# A helical minibinder on a glyoxalase-family protein

The surface covered by this binder is a stretch of β-sheet lined with aromatic residues and methionines and bordered by loops. It belongs to a glyoxalase/fosfomycin resistance/dioxygenase domain-containing protein from Xanthomonadaceae. The 63-residue binder laid its second helix across the sheet, while its first helix reached the surrounding loops.

Target sequence: MHITPYLYFEGTCCAAFAHYQRVLGGELMLTTYAQMPPHAGSQVAIDAAAADLVMHVTLAGSDGPRLMGSDMPPGQRLQGAKPVSVGLGFDDTLEAERAYAALAEGGQVQMPFGETFWAEGFGMCTDRFGIQWLVNGRDRSL

Starting binder: SEEEVKKKAFSKLYKFLDDVEREVRRENGDGEEVDEMLAELSFLIRNVFFAWLNKIILKLRRQ

Here is the predicted structure of the unmutated complex.
Amino acid sequence: MHITPYLYFEGTCCAAFAHYQRVLGGELMLTTYAQMPPHAGSQVAIDAAAADLVMHVTLAGSDGPRLMGSDMPPGQRLQGAKPVSVGLGFDDTLEAERAYAALAEGGQVQMPFGETFWAEGFGMCTDRFGIQWLVNGRDRSL
Amino acid sequence: SEEEVKKKAFSKLYKFLDDVEREVRRENGDGEEVDEMLAELSFLIRNVFFAWLNKIILKLRRQ
């Protein structure tokens, strides 16, 4: 079982993770919104001013990913209680499902725990205390 | 190759996001509030997707 923070920014993600890399070491794997392949039928217009916003960055050590980051997409703002999500990764999908169910009880479900193409089970919930959880069972291979 | 892996992975991502949008709109209709819900779901799903994809890419690079 691994715990990985996801940190959200309003335009400063690249600068922050460059700094975190200098302090903590590790390798950055960064994708901007401009680097996303085009998606037919659903288009997000990319303003030249927004082209360098970070869709996702991973700071990885020799033992795997340690920290994740993103800039909020164009037109979205950080709102109060959701500047961070807590990622859980389990080797045992049954353990993941039980943890998800316990976290979701009394909270709100964004995505019910179920199969995805990247994991045997995945769910998203906000617990009764306002904390957002991203819960993965065992990874699938591509 | 990394390029082939990324191409395949993005294809799966976009199909998944389309399926999520269809289901959400089927259950909730259309409108600004639904658009905001879908934008938030899409943002979170793409982040989890990259966390997974980057693990695969790291394995390829460290062989």

All structures were generated by a model, and the effects on binding were predicted from those interfaces, not measured. Each step mutated the reference, meaning the best binder up to that point.

## The second helix along the sheet

The first step combined F43→W and A51→T, giving a better predicted binder. W43 kept the phenylalanine's contacts with target Y8, S70, M72 and P73, reached L78, and added hydrogen bonds to Y33 and S70. T51 stayed against target M68, gained P65 and hydrogen-bonded to Y6. Both side chains offer a polar group alongside nonpolar surface, which plausibly suits this tyrosine-bearing site. This design became the reference.

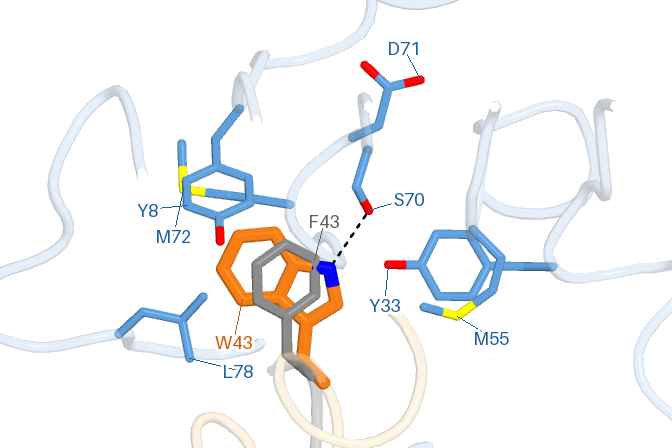
F43→W among target Y8, Y33, S70, M72 and L78, with the old side chain gray, the new one orange and target residues blue. Dashes in these pictures mark polar contacts in a single prediction; a bond that most other predictions lack is treated as absent in the text.

With A39→E and W43→F, computed binding went down. Binder position 39 only grazed target Q76 either way. The restored phenylalanine still reached target L78 but lacked the bonds to Y33 and S70, suggesting that tryptophan's value lay in its hydrogen bonding, although the glutamate may also have contributed. W43 stayed.

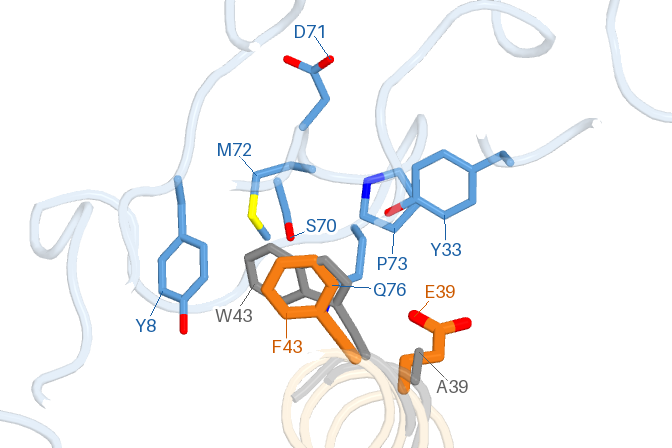
W43→F and A39→E with target Y8, Y33, S70, P73 and Q76.

Next came E36→D, E40→Q and K55→T, which outperformed the reference in silico. D36 came within marginal reach of target R77, and Q40 brushed L78 where the glutamate had brushed Q76 and Q79. T55 remained against target P65 but gave up the lysine's salt bridge with D139. These contacts do not readily explain the gain. All three mutations were carried into the new reference.

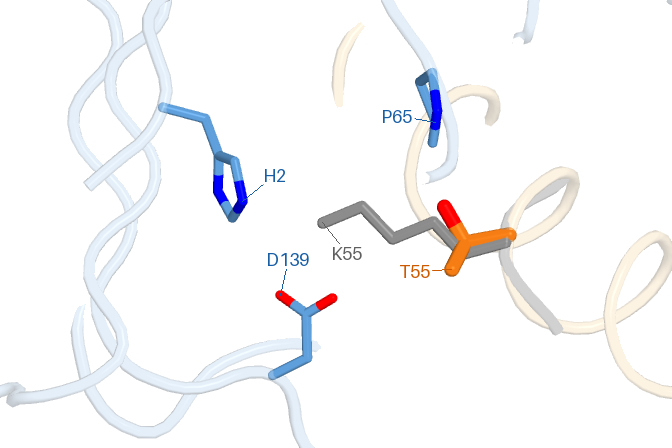
K55→T beside target H2, P65 and D139.

## Aromatic contacts and the sheet floor

The design with L13→R, E32→M and F50→W was predicted to bind much more weakly. Binder positions 13 and 32 had hardly engaged the target, whereas F50 had nestled among target T31, M36, M55 and H56. W50 held no consistent contact, and binder W43 lost its hydrogen bonds. The larger ring probably did not fit.

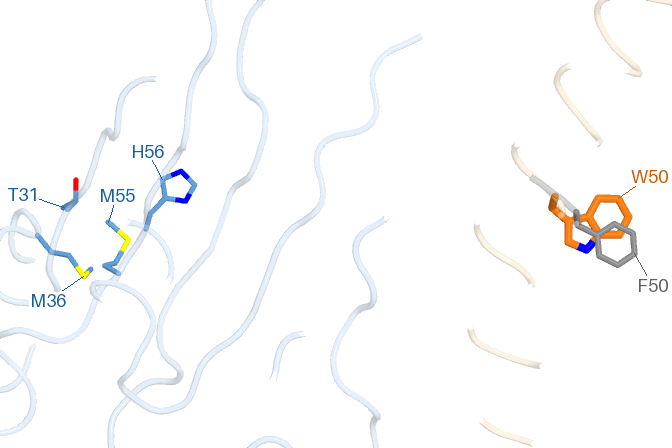
F50→W with target T31, M36, M55 and H56.

F16→H, D36→E and A39→F together made a poorer predicted binder. H16 retained target F117 and W118 but lost M111 and T116, as might be expected of a smaller, more polar ring on a hydrophobic patch. E36 lost the faint contact with target R77. F39 gained a footing on target P73 and Q76, but the combination still fell short.

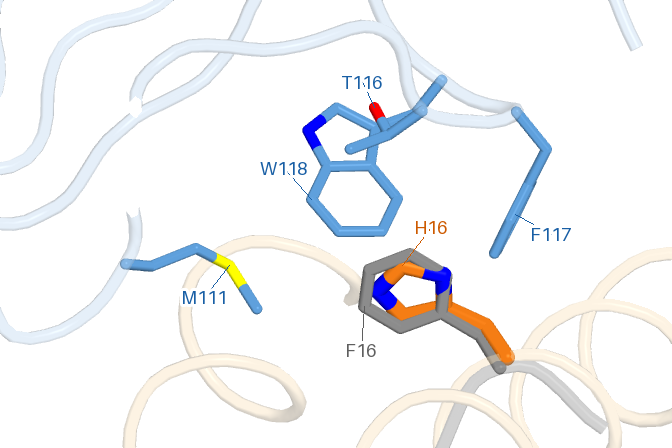
F16→H against target M111, T116, F117 and W118.

Computed binding fell sharply with Q40→S and T51→F. Binder position 40 remained peripheral. F51 still touched target P65 and M68 but could not hydrogen-bond to Y6, and the bond from binder N47 to target S70 also disappeared. A bulky ring so close to the sheet may have shifted the helix.

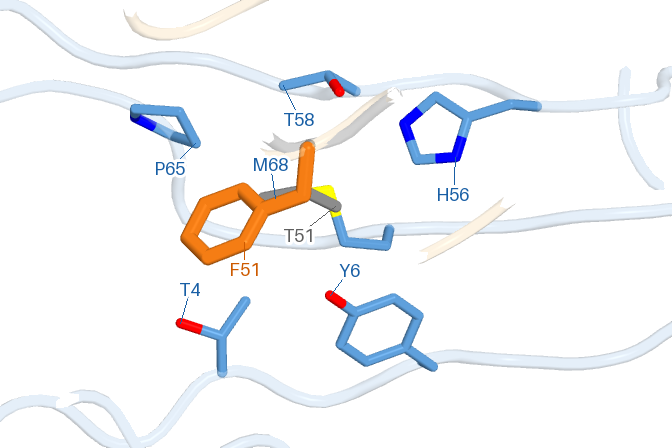
T51→F near target Y6, H56, T58, P65 and M68.

## Aliphatic contacts and their neighbors

The combination of V5→K, D18→E and V48→E underperformed by a wide margin in silico. K5 and E18 kept their respective partners, target L142 and H39. V48 had sat against target W118, F122 and L134; the glutamate lost L134 and hydrogen-bonded to Y6 and N136. Those bonds probably could not repay the cost of burying a charge. Binder K8 and K12 also came away from target L142.

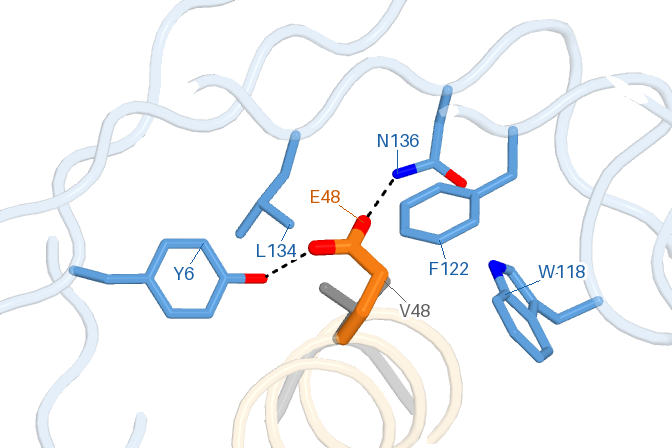
V48→E among target Y6, W118, F122, L134 and N136.

F10→N with L58→M yielded a much poorer predicted binder. M58 extended beyond target M29 to A60, G64 and P65. N10, however, merely skimmed target P37, where the phenylalanine had covered both M36 and P37, and binder Y14 lost M36 too. A loosened hold on that loop may have outweighed the methionine's extra reach.

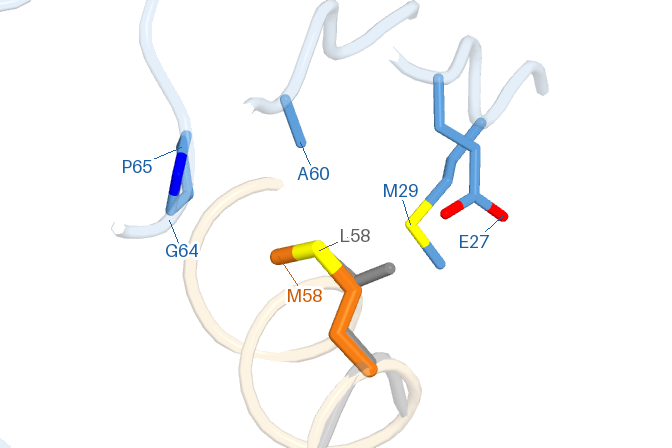
L58→M with target E27, M29, A60, G64 and P65.

After Y14→L and L44→Q, computed binding dropped steeply. Y14 had lain along target M36, P37 and H39 and hydrogen-bonded to the P37 backbone; leucine kept only H39. Q44 stayed on target M124 and added bonds to Y8 and Q132. Either the reduced loop coverage or the polar amide entering a nonpolar contact could have been responsible.

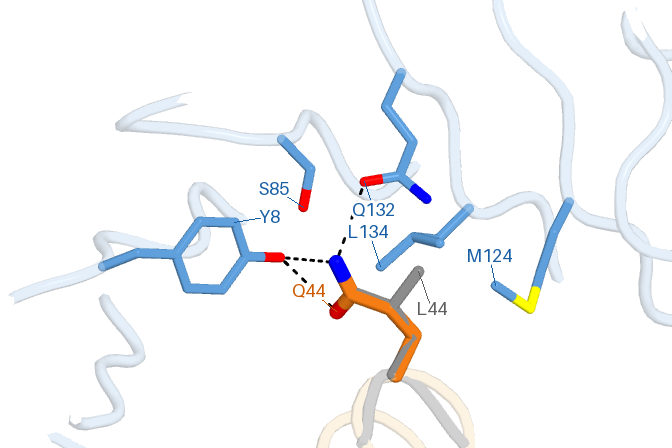
L44→Q near target Y8, S85, M124, Q132 and L134.

## The first helix and the bordering loops

A variant carrying K12→P, F16→R and R61→V was predicted to bind far more weakly. It could not be placed reliably on the target, so its new contacts are unknown. In the reference, K12 had touched target F117 and L142, F16 had covered the patch around W118, and R61 had paired with target E27. A proline within a helix, a charge on a hydrophobic patch and a lost salt bridge are all plausible liabilities.

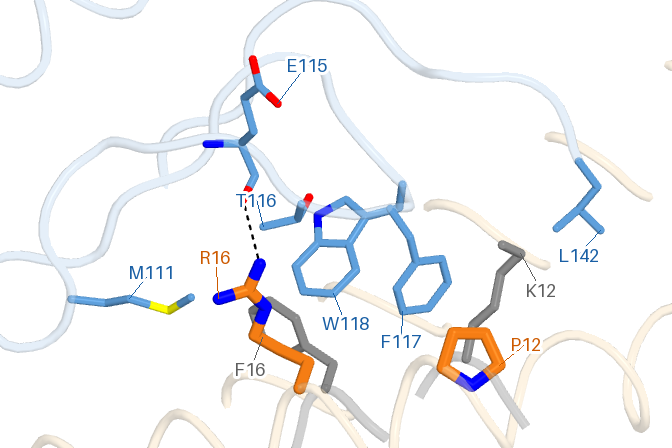
F16→R and K12→P with target M111, T116, F117, W118 and L142.

V5→F, D36→E and A39→N underperformed in silico. F5 met target L142 just as valine had, and N39 stayed at the fringe of Q76. E36 again lost the slight contact with target R77. Both returns to glutamate thus accompanied a decline, hinting at a preference for aspartate, but neither came alone and the contacts explain little.

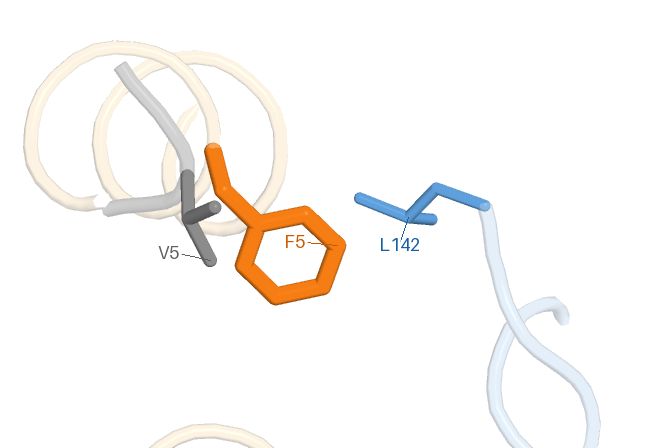
V5→F beside target L142.

Combining F10→A, Y14→F and F50→E sent computed binding far down. None of the new side chains maintained contact with the target, and binder W43 and N47 both lost their bonds to target S70. The original rings had all touched target M36, so changing them together probably dismantled a shared hydrophobic cluster.

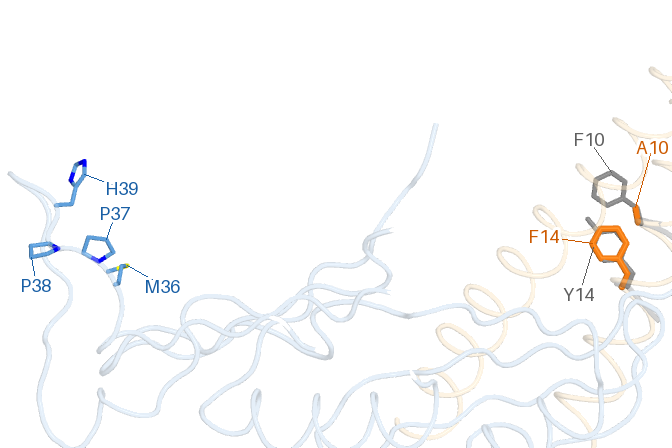
Y14→F and F10→A along target M36, P37, P38 and H39.

## Around H56 and the M36 loop

F10→A and N47→D produced a far poorer predicted binder. A10 touched target P37 but not M36. D47 preserved the asparagine's contact with target Y6 and its bonds to H56 and S70, while binder W43 lost its bond to target Y33. Enclosing a carboxylate could be costly even with those bonds intact, though the missing ring at binder position 10 is an equally reasonable explanation.

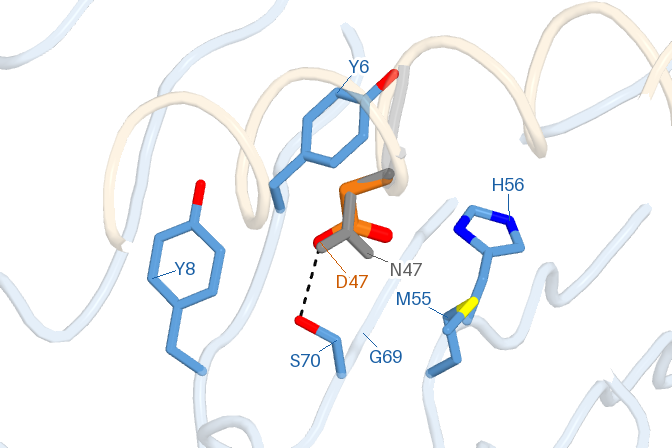
N47→D among target Y6, Y8, M55, H56 and S70.

With Y14→F, A39→P and F50→Y, the design was expected to bind much more weakly. F14 lacked the hydroxyl and the bond to the target P37 backbone, and F14, Y50 and the unchanged binder F10 all lost target M36. P39 remained marginal to the interface but may have distorted its helix. Even conservative ring swaps apparently could disturb the cluster, although the proline confounds that reading.

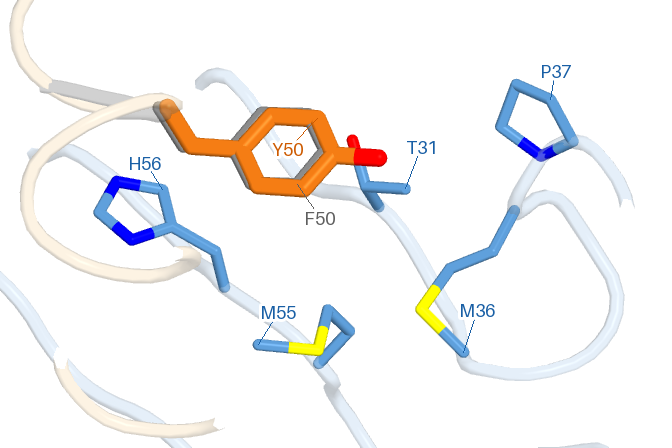
F50→Y with target T31, M36, P37, M55 and H56.

## The loops at H39 and W118

Computed binding was far lower with V5→T, Y14→H and I45→L. T5 kept target L142. H14 touched target P37 and H39 but lost M36 and the backbone bond, perhaps because it is shorter than tyrosine. L45 retained target M111 and traded W118 for F122 and M124, while binder F16 lost M111, suggesting a rearrangement on that side as well.

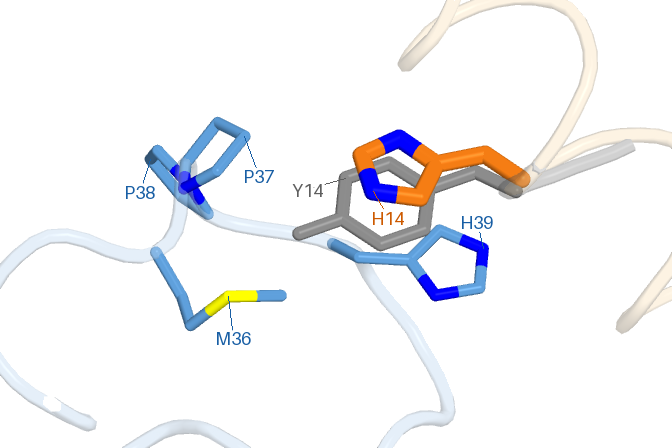
Y14→H along target M36, P37, P38 and H39.

The step with F16→I, L41→Q and F49→H fell far below the reference in silico, and its placement on the target was too uncertain to interpret. Previously, binder F16 and F49 had both contacted target F117, and L41 had rested on M124. Making this face less aromatic and more polar probably undermined its fit.

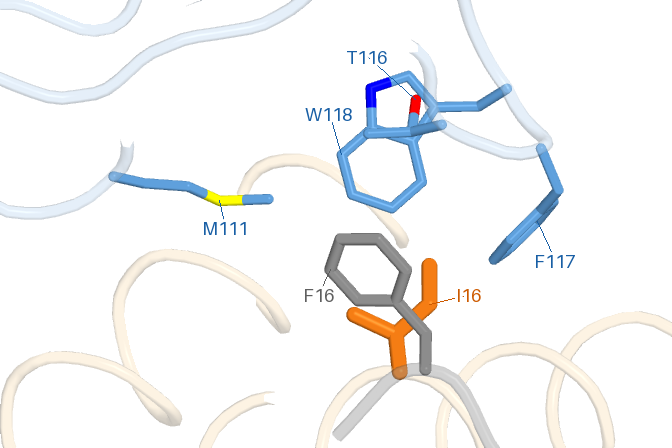
F16→I with target M111, T116, F117 and W118.

## The resulting interface

The best design was the reference from the third step, carrying E36→D, E40→Q, F43→W, A51→T and K55→T. It was a far better predicted binder than the starting design, and its interface was modelled with confidence.

Final binder: SEEEVKKKAFSKLYKFLDDVEREVRRENGDGEEVDDMLAQLSWLIRNVFFTWLNTIILKLRRQ

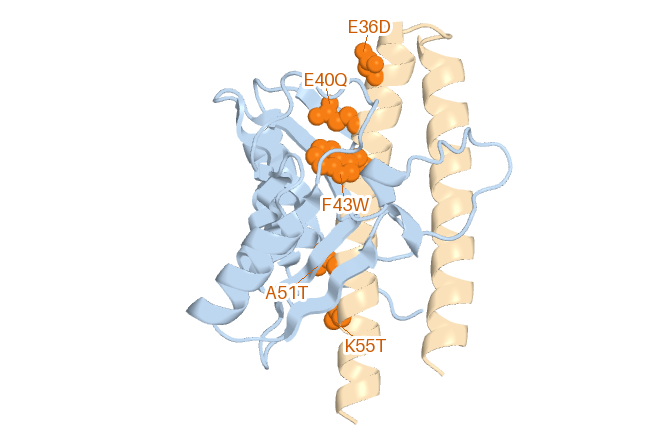
The final complex, with the target pale blue, the binder pale orange and side chains that differ from the start as orange spheres.

Along the sheet, the predictions favor tryptophan at binder position 43 for bonding to target Y33 and S70, neutral asparagine at 47 for H56 and S70, and a small hydroxyl-bearing residue at 51 for Y6. Toward the loops, they favor binder F10, Y14 and F50 around target M36, with the tyrosine bonding to the P37 backbone. The target surface around M111, F117, W118 and M124 appears to want hydrophobic partners: aromatic at binder 16 and 49, and aliphatic at 41, 44, 45 and 48. Binder W52, spanning target F117, W118 and L142, was never varied. At the edge, binder R61 and R62 paired with target E27, whereas the salt bridge to D139 was dispensable.

Because mutations always came in groups, these individual preferences remain inferences. Taken together, the predictions argue against buried charges, extra bulk at binder 50 and 51, prolines within the helices, and giving up hydrophobic coverage in exchange for new contacts elsewhere.